# Designing an antibody against Cas1

The target is CRISPR-associated protein Cas1 from Bacteroidales, possibly a single domain of it.

Target sequence: MLKRALFFSTPFCLSLRDNQLVIATKEAPNLRKSVPIEDIGVVVLEHQQTTVTLPLLNALSDRNVAVAFATATGCPTPC

Starting antibody Fv, numbered sequentially along each chain: VH: QVQLQQSGAEVKKPGESLKISCEASGYNLRYLYIGWVRQMPGKGLEWMGIILILDSDKRYSPPFQGQVTITADRSITTAYLEWSSLKASDTAMYYCARINYYDGAPSFDPWGQGTLVTVSS VL: DIQMTQSPDSLAVSLGERATINCESSQTLLYDGSYYLDLAWYQQKPGQPPKLLISWVIRRASGVPDRFSGSGSGTSFTLTISSLQAEDVAVYYCQQEHKNLFTFGQGTRLEIK

Predicted complex (target, then binder):
Amino acid sequence: MLKRALFFSTPFCLSLRDNQLVIATKEAPNLRKSVPIEDIGVVVLEHQQTTVTLPLLNALSDRNVAVAFATATGCPTPC
Amino acid sequence: QVQLQQSGAEVKKPGESLKISCEASGYNLRYLYIGWVRQMPGKGLEWMGIILILDSDKRYSPPFQGQVTITADRSITTAYLEWSSLKASDTAMYYCARINYYDGAPSFDPWGQGTLVTVSS
Amino acid sequence: DIQMTQSPDSLAVSLGERATINCESSQTLLYDGSYYLDLAWYQQKPGQPPKLLISWVIRRASGVPDRFSGSGSGTSFTLTISSLQAEDVAVYYCQQEHKNLFTFGQGTRLEIK
């Protein structure tokens, strides 16, 4: 019922294992978490160094999980 | 930066109703998750539930299911915690916090200042 | 279903000395292939709301001094304060999430010896 909106603002390695999103940090790759794709509502990729595998993208698409990319646009004034 | 402002302290009698609030400000966050946490006097932190402000989708921690009601008003980015009939055992500090799903692992940041609820005859 | 057990329940440490707080998770992270290695630590000073110290086992939150560090593997996690300062007197909580269920440890009270 409650779906997660996952934001990746720093570099991560994102992959698929056993129909779960596997999240691994780049600074300590043994630090990992998995999230069942059924629990995910949207994935927002905010860092150009984050990597994703094609199998993960296919699995997210199969479950109608939106994948959004943060643009470099910001407020033109301090805000 | 999200800031959370909670309503003021309450002194109530058993059987009375109460609704306390947690207003978020600072950023226009599309996915703002607010969790409620109880701290009984001299005790630790207990997660009560989570709500997504956008659509009021929510989940209760099992011990609190049916004991409180969590609601939201997205027009003012505010979450509420509500009792229909207070008990003396509801005396506690109640915190709201944003549950932050940044970087894939959720944590509570920031926290509101807390609302002290005292229920006594 | 996660239970978080901290140890010790309280400790007293001299200024400038090392403080170590442990947290054990009942979550069986190892049987699911080592994918549940996340944990957060919070500091609650007297009369204040809790404050996030560490996320992802090792990541200090913004503004948290270098003397705070986290470590852990499997189901065992440690918060270390390398050189205790007077302002570090607080109760410390660990926390994990699994399937949108959030669990805090019972807390560890840290005092100046």
């Amino acid at each position: 019922m409650l779906k997660r909106a996952l934001f990746f603002s720093t570099p991560f390695c994102l992959s698929l294992r056993d129909n779960q999103l596997v999240i691994a940090t780049k600074e300590a790759p043994n630090l990992r978490k998995s999230v069942p794709i059924e629990d995910i509502g949207v994935v927002v990729l905010e860092h150009q160094q984050t990597t994703v595998t094609l199998p993960l993208l296919n699995a997210l698409s199969d479950r109608n999980v939106a994948v959004a990319f943060a643009t470099a646009t910001g407020c033109p004034t301090p805000c | 930066q999200v800031q959370l402002q909670q309503s003021g302290a309450e002194v109530k009698k058993p059987g009375e109703s109460l609704k306390i609030s947690c207003e978020a400000s600072g950023y226009n966050l599309r996915y703002l998750y607010i969790g409620w946490v109880r701290q009984m006097p001299g005790k630790g932190l207990e997660w009560m539930g989570i709500i997504l402000i956008l659509d009021s989708d929510k989940r209760y921690s099992p011990p609190f299911q049916g004991q409180v009601t969590i609601t939201a008003d997205r027009s003012i980015t505010t979450a509420y915690l509500e009792w229909s009939s207070l008990k003396a055992s509801d005396t506690a500090m109640y915190y709201c916090a944003r549950i932050n799903y940044y970087d894939g692992a959720p944590s509570f940041d920031p926290w509101g200042q807390g609302t002290l609820v005292t229920v006594s005859s | 279903d996660i239970q978080m057990t901290q140890s010790p329940d309280s400790l007293a440490v001299s200024l400038g000395e090392r403080a170590t707080i442990n947290c054990e998770s009942s979550q069986t992270l190892l049987y699911d292939g080592s994918y549940y290695l996340d944990l957060a630590w919070y500091q609650q000073k007297p009369g204040q709301p809790p404050k996030l110290l560490i996320s992802w086992v090792i990541r200090r939150a913004s503004g948290v001094p270098d003397r705070f560090s986290g470590s852990g593997s499997g189901t065992s996690f440690t918060l270390t304060i390398s050189s205790l300062q007077a302002e570090d007197v607080a109760v410390y909580y660990c926390q994990q999430e699994h399937k949108n269920l959030f669990t805090f440890g019972q807390g560890t009270r840290l005092e100046i010896k």

All structures and binding outcomes here are predictions, with no experimental measurements behind them.

## The light-chain loops and CDR-H2

Problem 1. Light-chain L37 makes a backbone hydrogen bond with target R32, and light-chain K99 grazes target R4 and D39. What does L37I + K99R do?

Solution. Predicted binding is improved, and this becomes the parent sequence. I37 keeps the backbone bond, while R99 packs against target P36 and forms salt bridges with E38 and D39. Arginine's broad charged tip probably suits this acidic helical patch.

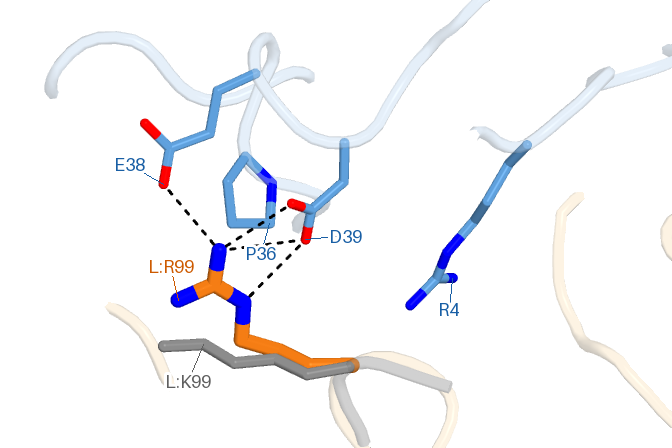
Light-chain K99R near target R4, P36, E38 and D39, with the old side chain gray, the new one orange and the target blue. Throughout, dashed lines are the polar contacts of just the one model drawn; the text counts only contacts that most of the models share.

Problem 2. Heavy-chain L52 only brushes target L2, and light-chain I37 bonds to the target R32 backbone. How does L52N + I37L compare?

Solution. It ranks higher and is carried forward. N52 stays marginal and the restored L37 loses the backbone bond, but heavy-chain G104 gains one with target F7. The substituted residues' own contacts do not explain the gain.

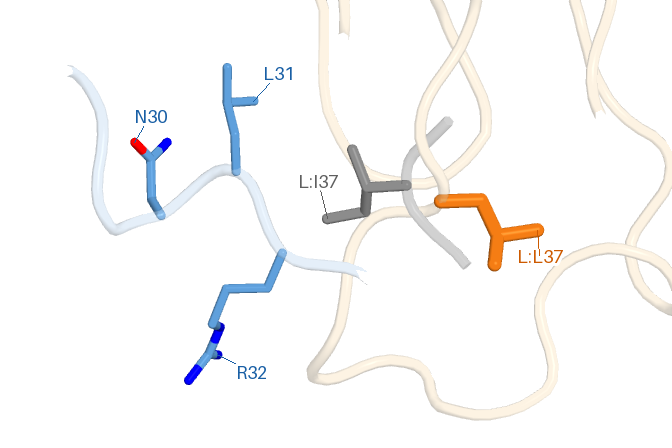
Light-chain I37L beside target N30, L31 and R32.

## Around the target's first strand and basic residues

Problem 3. Heavy-chain Y101 packs against target R4 and L6. Light-chain E97 forms salt bridges with target R4 and K33. What follows from Y101L + E97A?

Solution. Predicted binding is greatly reduced, and no reliable pose emerges. Removing an acid from between two positive charges is a plausible cause, though this trial cannot separate the substitutions.

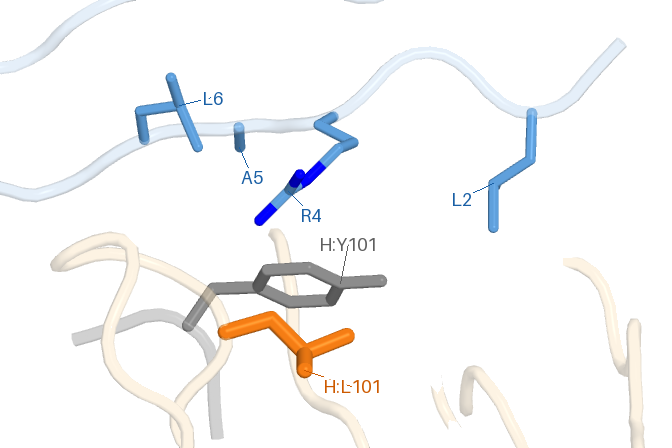
Heavy-chain Y101L with target L2, R4, A5 and L6.

Problem 4. Light-chain Y35 rests against target R17, V22 and R32, and light-chain I58 against L31. How does Y35D + I58T fare?

Solution. It ranks lower. D35 makes only glancing contacts, and T58 has no persistent partner. Smaller, more polar side chains probably cover this surface less well.

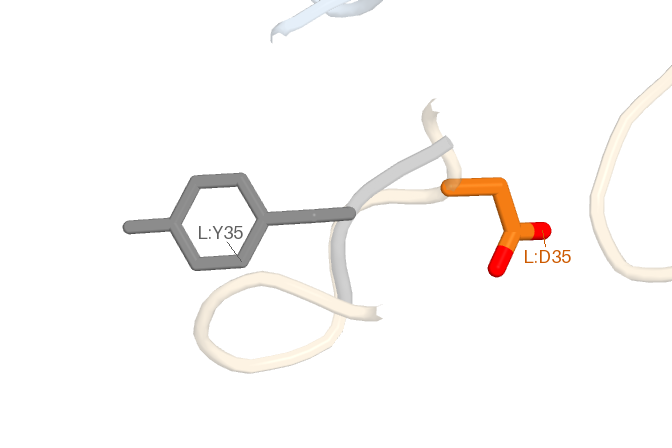
Light-chain Y35D, with the old binder overlaid on the new pose and no target residue near enough to draw.

Problem 5. Heavy-chain Y33 and light-chain N100 both pack on target L2, and they hydrogen-bond to the backbones of K3 and L2, respectively. What about Y33V + N100S?

Solution. The calculation disfavors it. V33 loses steady contact, and S100 merely skims target R4. Both seem too short to hold the target's N-terminal segment.

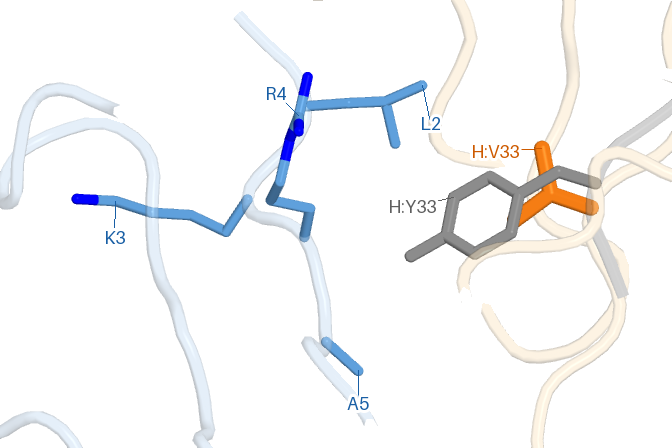
Heavy-chain Y33V beside target L2, K3, R4 and A5.

Problem 6. Light-chain D32 lies near the like-charged target D18, while light-chain E97 pairs with target R4 and K33. What is the effect of D32Y + E97Y?

Solution. The variant ranks far lower and has no trustworthy pose. Any relief of repulsion is apparently outweighed, and a second collapse involving E97 suggests that its charge matters.

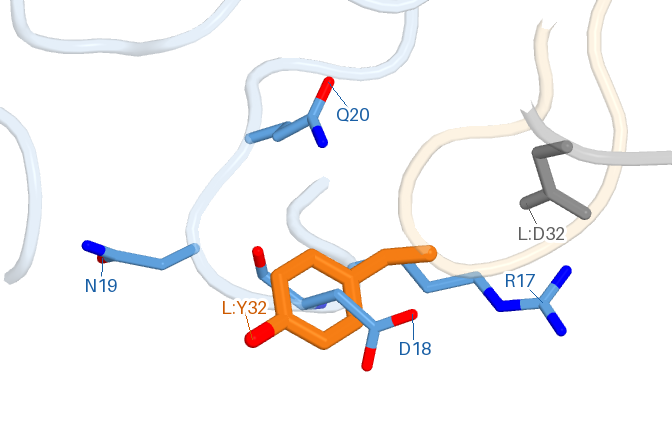
Light-chain D32Y, overlaid on the earlier design's pose, with target R17, D18, N19 and Q20.

Problem 7. Heavy-chain D57 packs on target L2 and bonds to its backbone, and heavy-chain Y101 contacts target R4 and L6. Where does D57A + Y101L rank?

Solution. It ranks higher and becomes the parent sequence. A57 retains the L2 packing. L101 lies against target A5 and F7 and adds a backbone hydrogen bond with F7, so leucine may let CDR-H3 settle along the strand. Its acceptability here points to E97A as the main problem in trial 3.

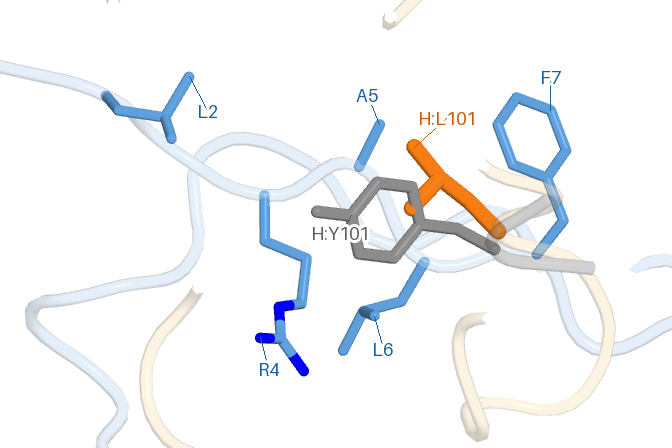
Heavy-chain Y101L with target L2, R4, A5, L6 and F7.

Problem 8. Heavy-chain Y31 covers target A5, F7 and V42. Heavy-chain Y33 packs on target L2 and bonds to the K3 and A5 backbones. What happens with Y31M + Y33F?

Solution. Predicted binding is reduced. M31 hardly reaches the hydrophobic patch, and F33 keeps its packing but lacks the hydroxyl for those bonds. Either loss could be responsible.

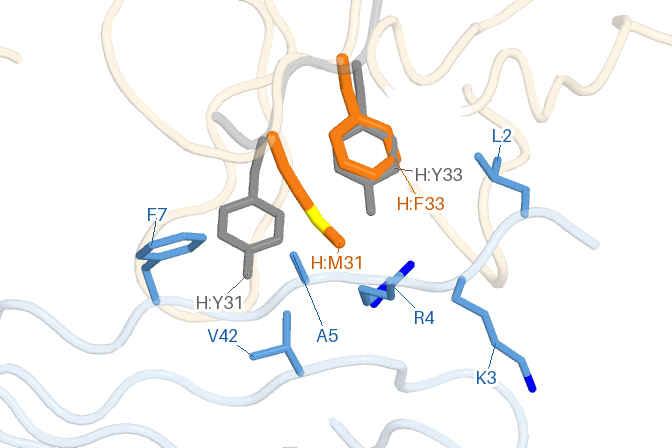
Heavy-chain Y31M + Y33F with target L2, K3, R4, A5, F7 and V42.

## The interface rim and CDR-H3

Problem 9. Heavy-chain I50 lightly touches target L2, and light-chain Y36 packs against target R32. How does I50L + Y36F perform?

Solution. It is disfavored by the calculation. L50 now packs on L2, but F36 loosens from R32. Hydrogen bonds from heavy-chain Y33 to target A5 and from light-chain L37 to target R32 also vanish, suggesting that even conservative substitutions can shift their neighbors.

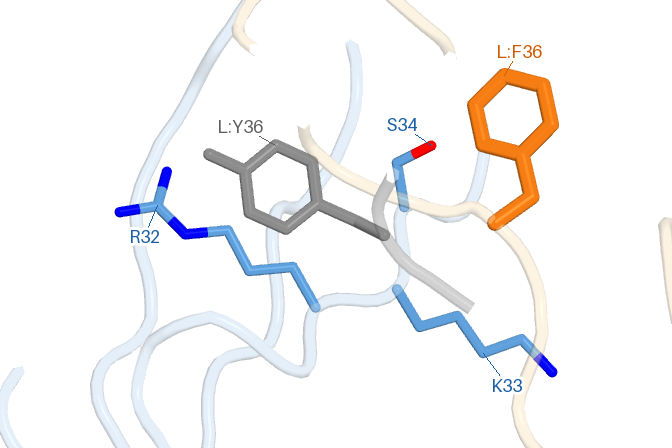
Light-chain Y36F near target R32, K33 and S34, with the old binder overlaid on the new pose.

Problem 10. Heavy-chain G104 skims target F7, F8, I23 and K33. Light-chain Y36 contacts target R32, and light-chain E97 bridges R4 and K33. What comes of G104P + Y36M + E97D?

Solution. Predicted binding is sharply reduced. P104 gains packing on target F8 and I23, but M36 scarcely meets R32, and D97 pairs only with K33. Aspartate may be too short to reach both charges, although proline could also distort CDR-H3.

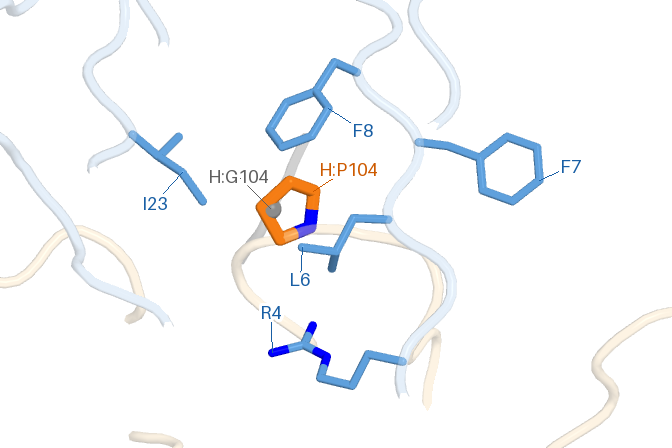
Heavy-chain G104P with target R4, L6, F7, F8 and I23.

Problem 11. Heavy-chain A57 packs on target L2. Light-chain L37 bonds to the target R32 backbone, and light-chain V57 packs on L31. What does heavy-chain A57L + light-chain L37I + V57F yield?

Solution. This combination ranks lower. L57 and I37 keep the existing contacts, whereas F57 loses L31. The ring may fit poorly where valine sits.

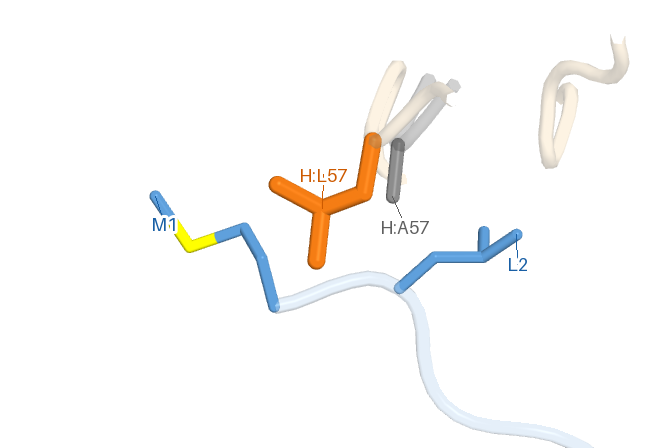
Heavy-chain A57L beside target M1 and L2.

Problem 12. Heavy-chain Y31 lies on target A5, F7 and V42. Light-chain N100 packs on target L2 and hydrogen-bonds to R4. How is Y31F + N100D judged?

Solution. It is disfavored by the calculation, although F31 preserves the packing and D100 forms a salt bridge with R4. Elsewhere, heavy-chain L101 loses its backbone bond with target F7, and light-chain D32 loses a salt bridge with target R17. These indirect losses may outweigh the new charge pair.

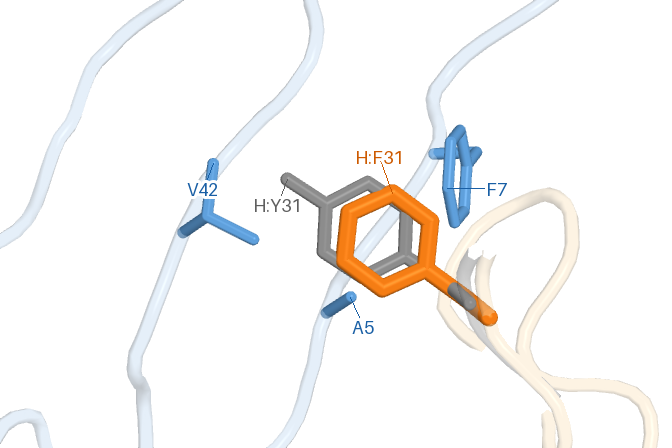
Heavy-chain Y31F with target A5, F7 and V42.

Problem 13. Heavy-chain L101 packs on target A5 and F7 and bonds to the F7 backbone. Light-chain Y36 leans on target R32. What results from L101D + Y36W?

Solution. Predicted binding is essentially unchanged, so the parent sequence stays. D101 keeps the backbone bond, packs on target L6 and pairs with R4, while W36 makes only faint contacts. Gains and losses may cancel.

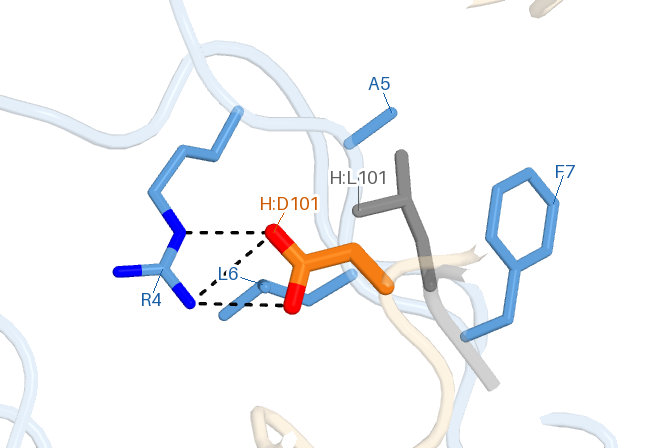
Heavy-chain L101D with target R4, A5, L6 and F7.

Problem 14. Heavy-chain R59 grazes target L2. Light-chain W56 spans target F12, I23, T25 and K33, and light-chain R59 bonds to T10 and pairs with E27. What about heavy-chain R59L + light-chain W56N + R59H?

Solution. The variant ranks lower. L59 remains peripheral, N56 gives up most of the packing, and H59 has just a hydrogen bond to E27. Losing tryptophan's broad nonpolar face is a likely contributor.

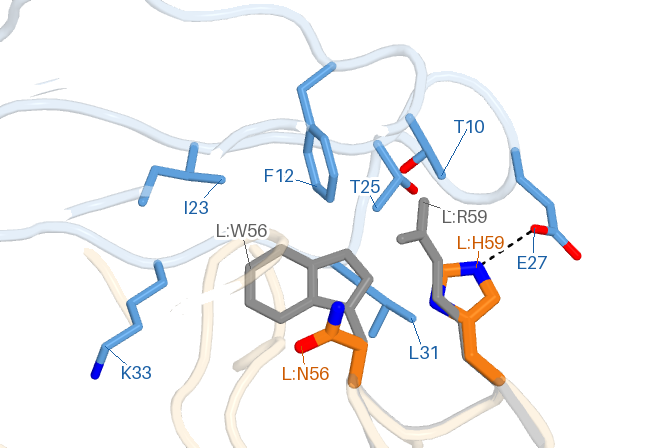
Light-chain W56N + R59H with target T10, F12, I23, T25, E27, L31 and K33.

Problem 15. Heavy-chain R59 brushes target L2, heavy-chain P106 brushes target R4 and K33, and heavy-chain F108 has no steady contact. What does R59K + P106G + F108L change?

Solution. Predicted binding is improved, giving a new parent sequence. None of the new residues makes substantial contact, but heavy-chain G104 gains a backbone hydrogen bond to target K33. A more adaptable CDR-H3 is one possible explanation.

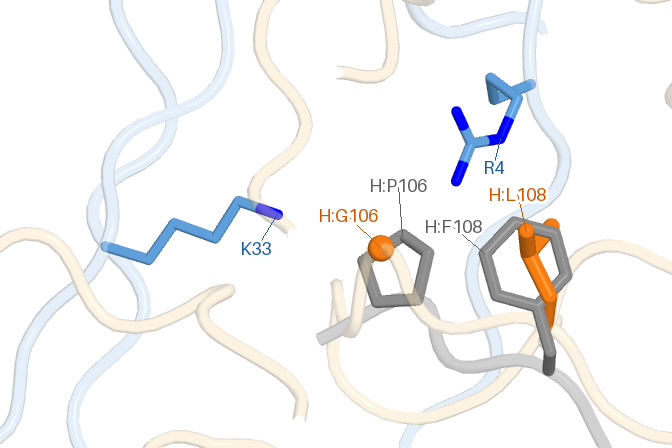
Heavy-chain P106G + F108L with target R4 and K33.

Problem 16. Heavy-chain D103 bonds to the target F7 and S9 backbones and packs on F12. Light-chain Y31 skims target R17, D18 and Q20, and light-chain Y36 skims R32. How does D103N + Y31W + Y36R compare?

Solution. Predicted binding is about the same, and the parent sequence is retained. N103 reproduces the aspartate's contacts, suggesting that charge is dispensable there. W31 has no steady partner, and R36 remains marginal.

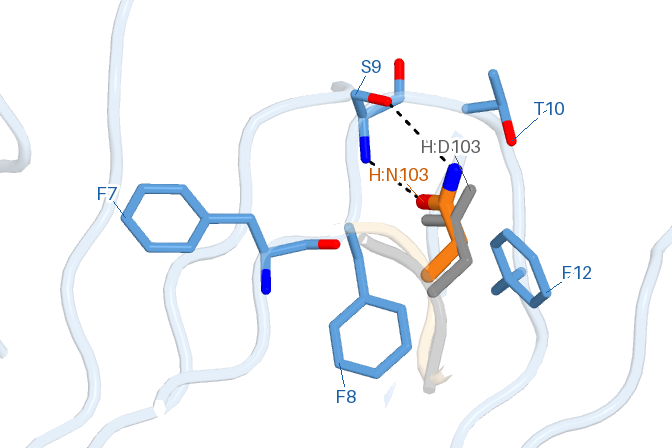
Heavy-chain D103N with target F7, F8, S9, T10 and F12.

## What the target wants

The best design comes from trial 15 and ranks far higher than the start, with a confidently predicted interface. It carries heavy-chain L52N + D57A + R59K + Y101L + P106G + F108L and light-chain K99R.

Its sequence is: VH: QVQLQQSGAEVKKPGESLKISCEASGYNLRYLYIGWVRQMPGKGLEWMGIINILDSAKKYSPPFQGQVTITADRSITTAYLEWSSLKASDTAMYYCARINLYDGAGSLDPWGQGTLVTVSS VL: DIQMTQSPDSLAVSLGERATINCESSQTLLYDGSYYLDLAWYQQKPGQPPKLLISWVIRRASGVPDRFSGSGSGTSFTLTISSLQAEDVAVYYCQQEHRNLFTFGQGTRLEIK

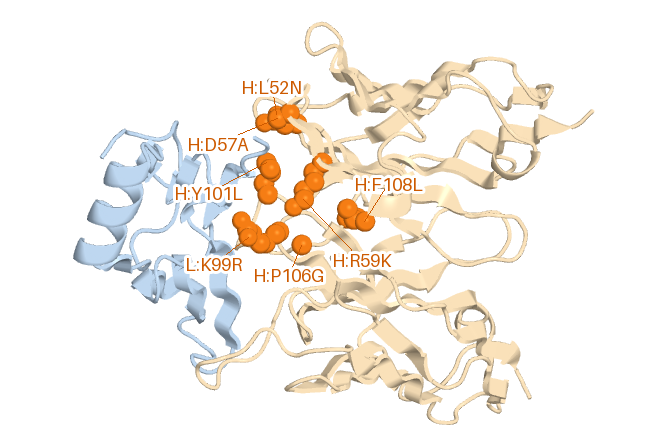
The final complex, with the target pale blue, the binder pale orange and side chains that differ from the start as orange spheres.

The predictions favor a glutamate at light-chain 97 that reaches both target R4 and K33, since every variant replacing it ranks far lower. Light-chain D38 also pairs with K33, and light-chain R99 meets the acidic E38 and D39.

Along the target's first strand, they favor backbone bonds from heavy-chain 101 and 103 to F7, with some freedom of side chain. Heavy-chain Y31 supplies a ring for target A5, F7 and V42, heavy-chain Y33 a hydroxyl for the K3 and A5 backbones, and light-chain N100 a neutral polar partner for R4. Light-chain W56 and I58 provide nonpolar cover around target F12, I23 and L31.

Because the substitutions come in groups, each individual preference is an inference. Overall, the calculation advises against shortening or neutralizing light-chain E97, shrinking the aromatic anchors, and assuming that an extra salt bridge will pay for backbone bonds lost nearby.